# A nanobody against the hydrophobic face of RsfS

The ribosomal silencing factor RsfS from Candidatus Tectomicrobia presents a mixed surface, where aromatic and aliphatic side chains from a sheet, a loop and a helical segment lie beside acidic groups. The chemical problem for a binder is to cover the nonpolar patch without leaving those carboxylates deprived of both water and a partner. All structures and outcomes described here were predicted computationally, and none was tested by experiment.

Target sequence: MLSIEEKTRICALAADSRKANGILVLDVGPLSSIADRFLICSGSSDRQVRAIADAIREELSKQGEKPLAVEGYDQGTWILIDCADLILHVFDDETREFYNLEHLWHQAAKIDVAGLSPAPVAGG

Starting nanobody (VHH) sequence: QVQLQESGGGLVQAGESLRLSCAASGGTLSLLSNGWFRQAPGKEREFVASISAFGVTTYAMDFVKGRFTISRDNSKNTLYLQMNSLKPEDTAVYYCAAANGYLAQMKADDYDYWGQGTQVTVSS

Co-folded model of the target and the binder:
Amino acid sequence: MLSIEEKTRICALAADSRKANGILVLDVGPLSSIADRFLICSGSSDRQVRAIADAIREELSKQGEKPLAVEGYDQGTWILIDCADLILHVFDDETREFYNLEHLWHQAAKIDVAGLSPAPVAGG
Amino acid sequence: QVQLQESGGGLVQAGESLRLSCAASGGTLSLLSNGWFRQAPGKEREFVASISAFGVTTYAMDFVKGRFTISRDNSKNTLYLQMNSLKPEDTAVYYCAAANGYLAQMKADDYDYWGQGTQVTVSS
């Protein structure tokens, strides 16, 4: 079993390896029992979104971890990967801006991931 | 087993407002996808609105004008549908629904749990 810290780092680096935009990790555990963390990122196309999700799943599989669920894969506009204590949200850029999950969860603290490029500052 | 019970339906005049409630037991709505559907006499059940476990809302295209608002009170484990500016064509039985999947959206088949329905009748 991977710790939440190891799981977060593996998933963030996997997403980065596919040039995911704006990789953001939120500490949601204090706010909800749904998970301890969200990882939010995006791609510029449905193909890139699926590629990001594939990379995450591949790297978790190398560590013997299998997600509890994967949703939205075929559509490629919002792919959700449920890793129990960590839930990954891989959007296309347009859908990310439209739903603005970061704003809905603005009270959650942001977690820095060592060795990852800083997340771009969106509009503000 | 998740159990859902709608209330708040009734007879109203065109132009008036009505708020439907859906109380849940045997499960936590904030950990599920939630939705409202409706069925007019002689028609198929149709999507009205949904709210995800993450707070993301989706509306049927016909309701883009902002007459209906879905919301959830997590402390009361209750889902709401606020219906403003009601029209005779809104007359239907309204159903509350919930799904184990996180991204359940517009298809009734995405939903696992259903209420018994509440009648809304809008007279001209």
């Amino acid at each position: 079993m991977l710790s939440i810290e190891e799981k977060t780092r593996i998933c963030a680096l996997a997403a980065d390896s596919r040039k995911a935009n704006g990789i953001l990790v939120l500490d949601v555990g204090p706010l909800s029992s749904i998970a301890d963390r969200f990882l939010i990122c995006s791609g510029s196309s449905d193909r890139q979104v699926r590629a990001i999700a594939d990379a995450i799943r591949e790297e978790l599989s190398k560590q013997g971890e299998k997600p509890l669920a994967v949703e939205g894969y075929d559509q490629g506009t919002w792919i959700l990967i449920d890793c129990a204590d960590l839930i990954l949200h891989v959007f296309d850029d347009e859908t990310r801006e439209f739903y603005n999950l970061e704003h809905l969860w603005h009270q959650a603290a942001k977690i820095d991931v060592a060795g990852l490029s800083p997340a771009p500052v969106a509009g503000g | 087993q998740v159990q859902l019970q709608e209330s708040g339906g009734g007879l109203v005049q065109a132009g008036e407002s009505l708020r439907l409630s859906c109380a849940a037991s045997g499960g936590t709505l904030s950990l599920l996808s939630n939705g409202w559907f409706r069925q007019a006499p002689g028609k198929e059940r149709e999507f009205v609105a949904s709210i995800s476990a993450f707070g993301v809302t989706t509306y049927a295209m016909d309701f883009v004008k902002g007459r209906f608002t879905i919301s959830r009170d997590n402390s009361k484990n209750t889902l709401y549908l606020q219906m403003n500016s009601l029209k005779p064509e809104d007359t239907a039985v309204y159903y509350c629904a919930a799904a184990n999947g996180y991204l359940a959206q517009m298809k009734a088949d995405d939903y696992d749990y259903w209420g018994q329905g509440t009648q809304v009748t809008v007279s001209s």

Residues are numbered sequentially along each chain, not by an antibody numbering scheme.

The starting nanobody used all three binding loops. Leu31 in CDR1 rested on the target's Ile34, Phe54 and Val56 in CDR2 covered the region around the target's Trp78, and Tyr102 and Leu103 in CDR3 lay near the target's Glu71. Each mutant was made from the best design so far and compared with it. Every replacement was in the nanobody.

## The rim of the site and the acidic edge

The first mutant combined Leu31→Thr with Thr57→Pro. Leu31 had packed against the target's Ile34, while Thr57, in CDR2, had only grazed the target's Tyr99. The mutant scored far below the starting design, and no reliable binding pose was predicted. Threonine offers less nonpolar surface than leucine, and proline restricts the backbone, so either could have been responsible.

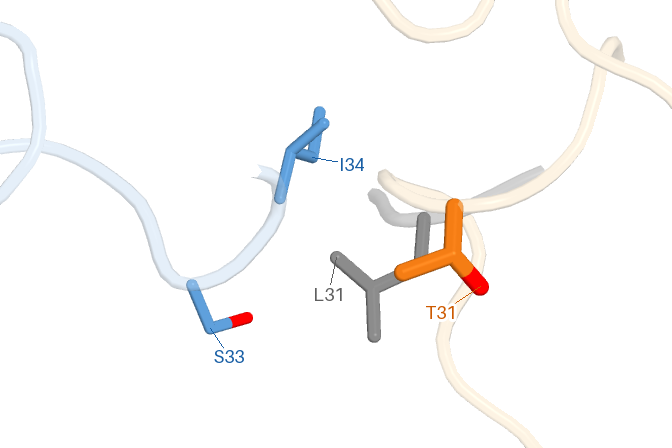
Leu31→Thr beside the target's Ser33 and Ile34, with the old side chain in gray, the new one in orange and target residues in blue. Dashes in these pictures mark polar contacts in a single prediction; the description keeps to bonds found in a majority of the models.

Tyr102→Pro altered a well-connected residue of CDR3. The tyrosine had packed against the target's Ile34, Glu71, Leu80, Asp82 and Ile87, with a backbone hydrogen bond to Glu71 and a further hydrogen bond to Asp82. This mutant fell far below the starting design and had no dependable pose. Proline has no backbone NH and no polar side chain to offer Asp82, and its ring may also have distorted the loop.

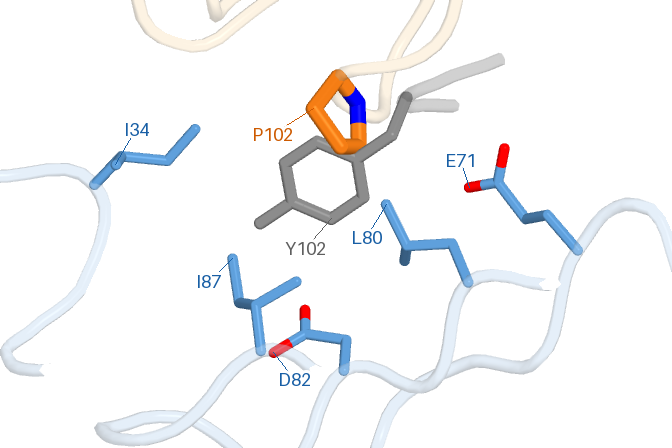
Tyr102→Pro, laid onto the earlier design's pose, with the target's Ile34, Glu71, Leu80, Asp82 and Ile87.

Tyr102→Leu was then paired with Thr57→Pro, changing both the residue bonded to the target's Asp82 and the one that brushed its Tyr99. The score was far below that of the starting design, and the complex could not be modelled with confidence. Leucine keeps a nonpolar surface but cannot hydrogen-bond to a carboxylate through its side chain. That is a plausible cost, although the proline at position 57 could equally explain the result.

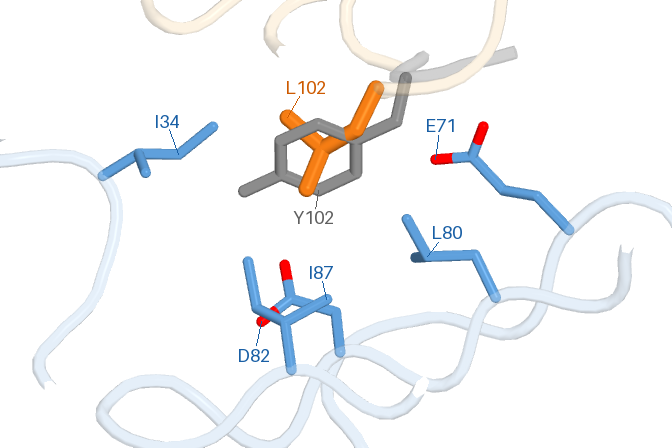
Tyr102→Leu among the target's Ile34, Glu71, Leu80, Asp82 and Ile87.

Another mutant carried Gly101→Lys and Gln105→Asp, both in CDR3. Gly101 had made slight contact with the target's Glu71, and Gln105 had no persistent contact. It scored above the starting design and became the best design so far, so both replacements were carried forward. Lys101 still only brushed Glu71, and Asp105 had no stable partner on the target. A positive charge near the glutamate, or a less flexible loop, may have helped, but the contacts do not explain the gain and neither replacement can be credited alone.

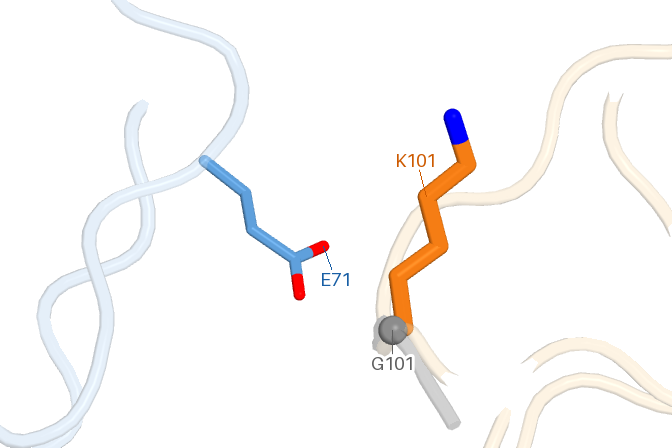
Gly101→Lys next to the target's Glu71.

## CDR2 and CDR3 on either side of the target's Trp78

Val56→Trp enlarged a CDR2 residue that had packed against the target's Trp78 and Tyr99. The mutant scored far below the best design so far. No credible pose emerged, which suggests that the space between the target's sheet and helical segment could not take an indole ring.

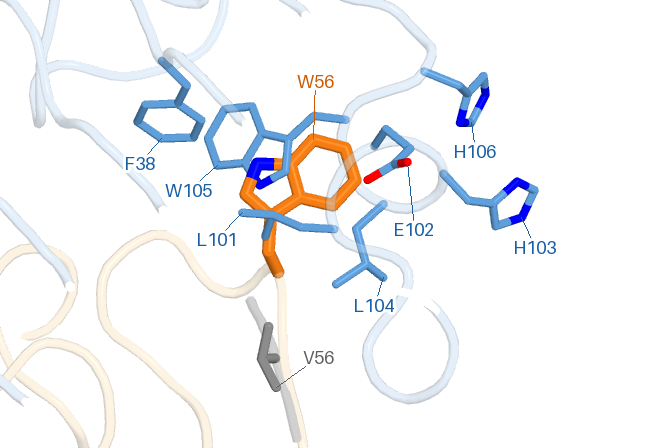
Val56→Trp, laid onto the earlier design's pose, with the target's Phe38 and the stretch from Leu101 to His106.

Lys101→Arg and Tyr102→Pro were made together. The lysine had lightly touched the target's Glu71, and the tyrosine had hydrogen-bonded to both Glu71 and Asp82. The pair left the design far below the best so far, without a convincing pose. Arginine preserves the charge, and the proline had been damaging by itself, so the proline was the likelier cause.

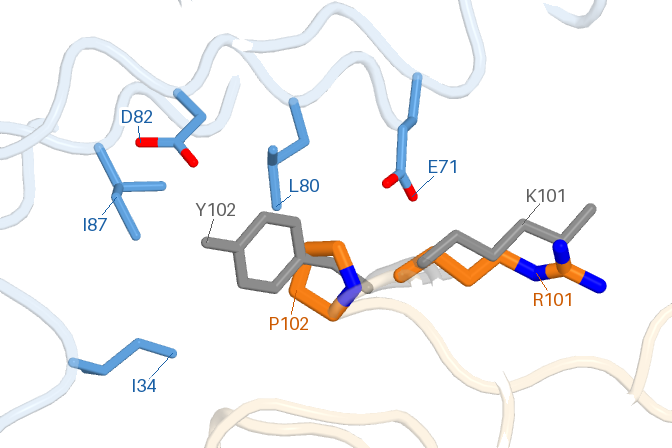
Tyr102→Pro and Lys101→Arg, laid onto the earlier design's pose, near the target's Ile34, Glu71, Leu80, Asp82 and Ile87.

Tyr102→Glu put a charged side chain where the ring had covered the target's Ile34 and Leu80 and reached Asp82. This design also scored far below the best so far, and its placement on the target was uncertain. In the original pose, the new carboxylate would have sat close to Asp82 and Glu71. Repulsion between like charges, added to the loss of a hydrogen-bond donor, is the probable reason.

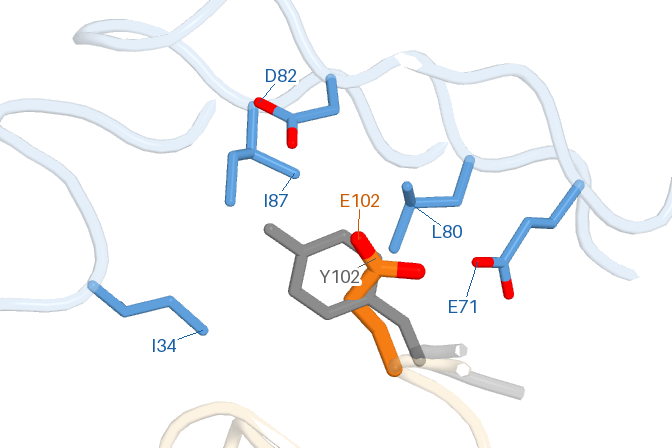
Tyr102→Glu, laid onto the earlier design's pose, with the target's Ile34, Glu71, Leu80, Asp82 and Ile87.

## Small residues beside the target's Ile34

Ala53→Gly removed a methyl group in CDR2 that had only skimmed the target's Ile34. The score dropped far below that of the best design so far, and no reliable pose was found. So slight a contact does not account for so large an effect. Glycine may have loosened the backbone immediately before the nanobody's deeply engaged Phe54.

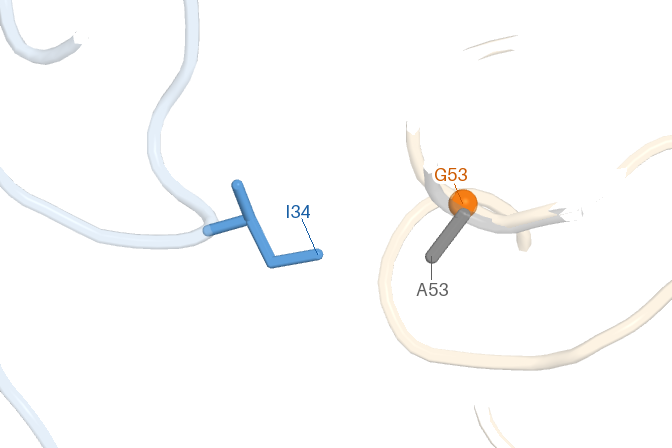
Ala53→Gly, laid onto the earlier design's pose, beside the target's Ile34.

Ser30→Ala removed a hydroxyl group in CDR1, from another residue in marginal contact with the target's Ile34. The mutant scored about level with the best design so far and was not adopted. Alanine kept the faint contact, while the nanobody's Tyr102 no longer packed against the target's Ile87. The serine hydroxyl apparently contributed little.

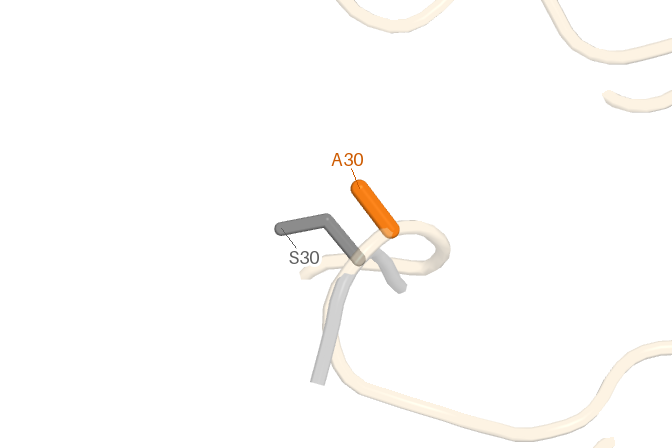
Ser30→Ala, with no target residue close enough to be drawn.

## CDR3 along the target's Glu71

Tyr102→Pro was tried by itself in the design carrying Lys101 and Asp105, where the tyrosine still linked the target's Glu71 and Asp82. It came out far below the best design so far, again with no trustworthy pose. The proline was therefore enough to cause a large drop in this background, without any arginine at position 101.

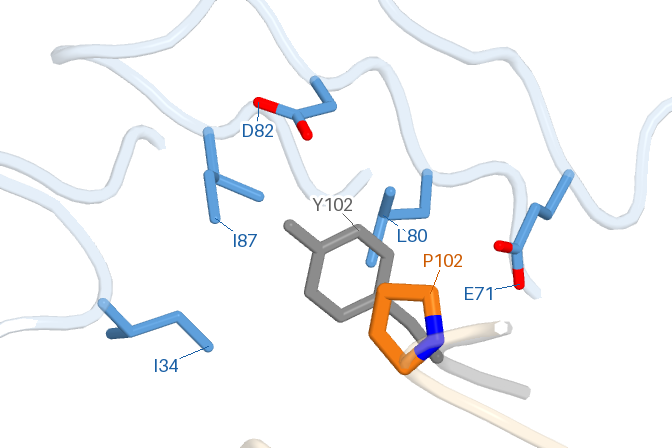
Tyr102→Pro, laid onto the earlier design's pose, facing the target's Ile34, Glu71, Leu80, Asp82 and Ile87.

Leu103→Asn changed the neighbouring residue, which had formed a backbone hydrogen bond to the target's Glu71 and packed against Glu71, Trp78 and Leu80. The mutant scored far below the best design so far and could not be placed with confidence. Asparagine is close to leucine in shape and could in principle keep the backbone bond. Its amide, however, is costly to strip of water, and probably made a poor match for Trp78 and Leu80.

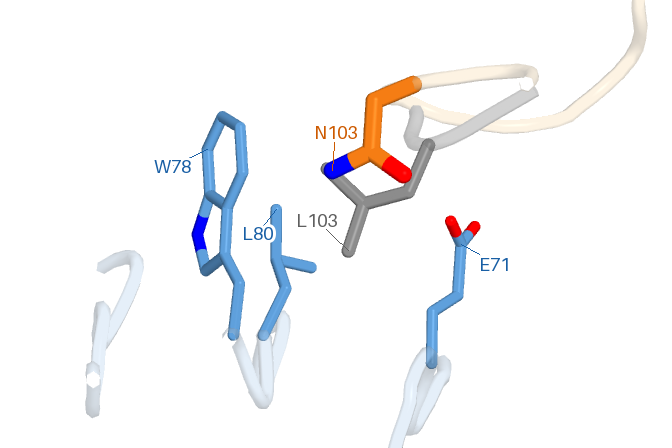
Leu103→Asn, laid onto the earlier design's pose, with the target's Glu71, Trp78 and Leu80.

## The CDR2 loop on the aromatic patch

Val56→Leu added a single carbon to the side chain lying against the target's Trp78 and Tyr99. The result was a score far below the best design so far, with no well-defined pose. Since leucine and tryptophan both fared poorly, hydrophobicity alone was not enough here. The position seemed to require the compactness of valine, or perhaps its branching next to the backbone.

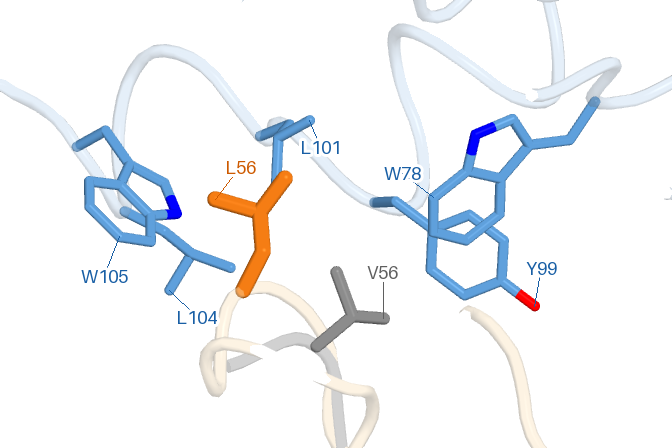
Val56→Leu, laid onto the earlier design's pose, among the target's Trp78, Tyr99, Leu101, Leu104 and Trp105.

Gly55→Thr introduced a side chain between Phe54 and Val56, where the glycine had just touched the target's Leu104. This mutant ended far below the best design so far and lacked a reliable pose. The contacts offer little explanation. Glycines in tight turns often take backbone angles that threonine tolerates badly, and that may have applied here.

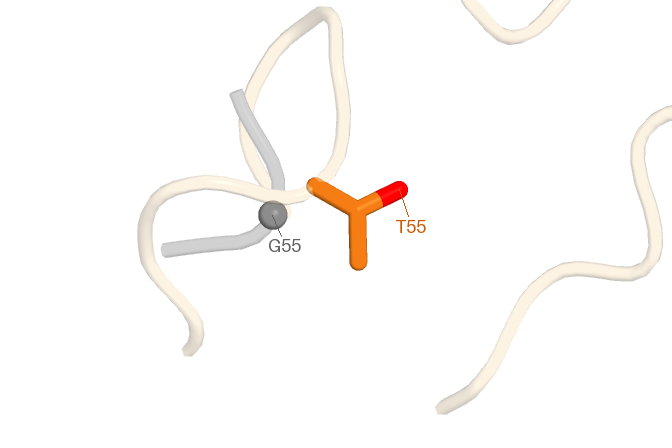
Gly55→Thr, laid onto the earlier design's pose, with no target residue near enough to be drawn.

Ser30→Thr was combined with Phe54→Tyr. Ser30 had brushed the target's Ile34, whereas Phe54 had nestled among Ile34, Phe38, Trp78, Leu80, Ile87 and His89 and made a backbone hydrogen bond to the target's Trp105. The combination scored far below the best design so far, and its pose was uncertain. An added hydroxyl in this largely nonpolar pocket could have been crowded or left without a partner. The threonine was not tested separately, however, and may have contributed.

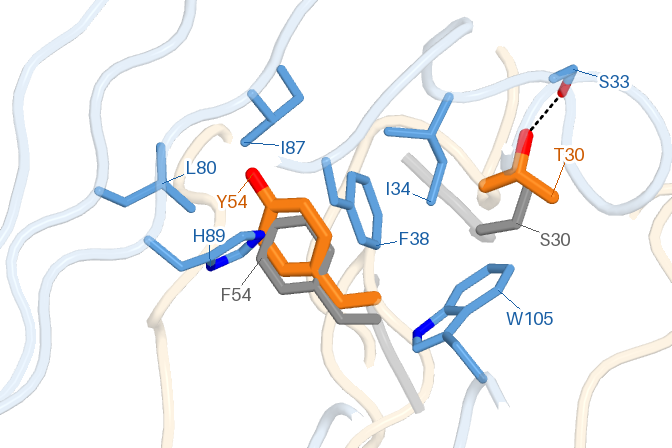
Phe54→Tyr and Ser30→Thr, with the target's Ser33, Ile34, Phe38, Leu80, Ile87, His89 and Trp105.

Ser52→Asn changed a CDR2 residue that had no lasting contact with the target. The mutant scored above the best design so far and took its place, retaining Lys101 and Asp105. Asn52 lightly touched the target's Trp78. In CDR3, Lys101 now packed against the target's Glu71, while Leu103 ceased to do so. The new contact at position 52 was slight, so the benefit may have come indirectly, from support of the CDR2 turn or a small shift in how the loops sat.

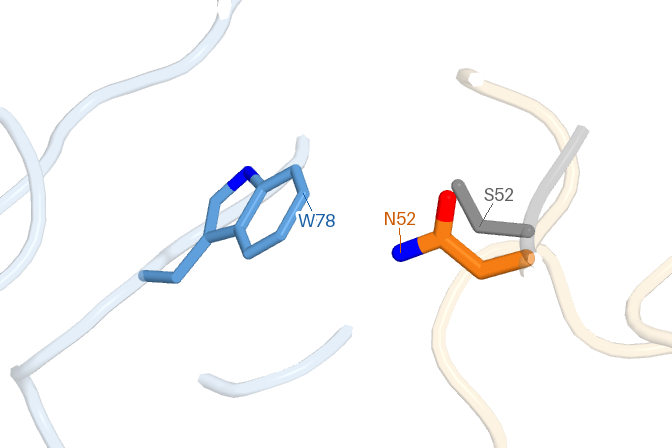
Ser52→Asn beside the target's Trp78.

## The nanobody position facing the target's Asp82

Tyr102→Pro was next made in the Asn52 design, removing the ring that had lain across the target's Ile34, Leu80 and Ile87 and bonded to Asp82. It scored far below the best design so far. This time a pose was predicted, in which Pro102 merely grazed the target's Glu71 and had none of the tyrosine's other contacts. The nanobody's Leu103 also lost its backbone hydrogen bond to Glu71, supporting the inference that proline disturbed the adjoining backbone as well.

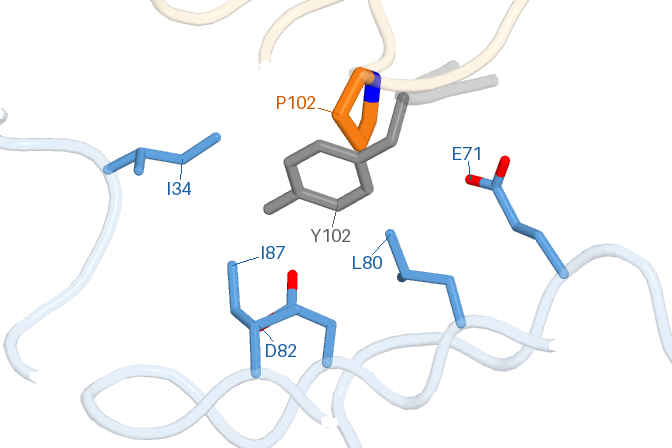
Tyr102→Pro with the target's Ile34, Glu71, Leu80, Asp82 and Ile87.

Tyr102→Lys exchanged the same ring, with its nonpolar contacts and its hydrogen bond to the target's Asp82, for a flexible, positively charged chain. The mutant scored above the best design so far and replaced it. Lys102 packed against the target's Ile34 and Leu80, kept the backbone hydrogen bond to Glu71 and formed a salt bridge with Asp82, although it did not pack against Ile87. Its methylene groups apparently supplied enough nonpolar surface, while its charged tip complemented the carboxylate. This reading fits the whole series: tyrosine and lysine can donate a side-chain hydrogen bond to Asp82, whereas proline, leucine and glutamate cannot.

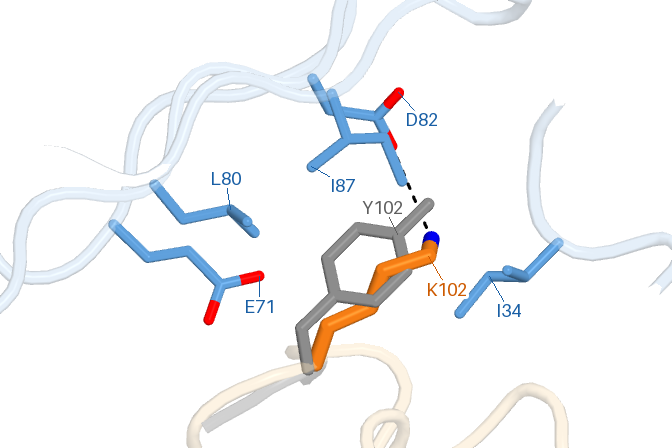
Tyr102→Lys with the target's Ile34, Glu71, Leu80, Asp82 and Ile87.

## The assembled interface

The best design overall carried Ser52→Asn, Gly101→Lys, Tyr102→Lys and Gln105→Asp. It scored far above the starting nanobody, and its interface was predicted with confidence. Lys101 and Leu103 both packed against the target's Glu71, and Val56 lay against the target's Leu104 as well as Trp78 and Tyr99.

Final nanobody sequence: QVQLQESGGGLVQAGESLRLSCAASGGTLSLLSNGWFRQAPGKEREFVASINAFGVTTYAMDFVKGRFTISRDNSKNTLYLQMNSLKPEDTAVYYCAAANKKLADMKADDYDYWGQGTQVTVSS

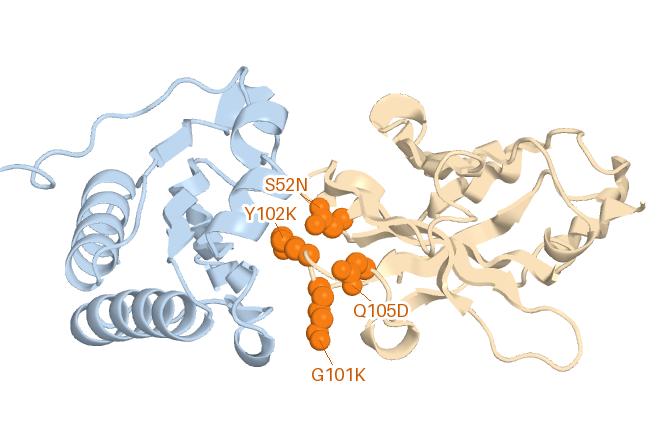
The final complex, with the target in pale blue, the nanobody in pale orange and the side chains that differ from the start as orange spheres.

## What the site asks of a binder

The predictions favored a closely fitted nonpolar core. In the nanobody, this meant phenylalanine at position 54 in the pocket around the target's Phe38 and Leu80, compact valine at 56 against Trp78 and Tyr99, and leucine at 103 against Trp78 and Leu80. Leu31 covered the target's Ile34, although its importance was not tested in isolation.

At the acidic edge, the predictions favored a long, positively charged side chain at position 102, able to cross the target's Ile34 and Leu80 and pair with Asp82. The backbone at positions 102 and 103 needed to remain free to hydrogen-bond to Glu71. Asn52 was also favored, as were Lys101 and Asp105 taken together.

The predictions disfavored proline or an acidic residue at 102, asparagine at 103, larger side chains at 56, and the replacements tried for Ala53 and Gly55, which probably shaped the CDR2 turn. Proline at 57, threonine at 30 or 31, tyrosine at 54 and leucine at 102 appeared only in low-scoring pairs, and so remained suspect without being individually implicated.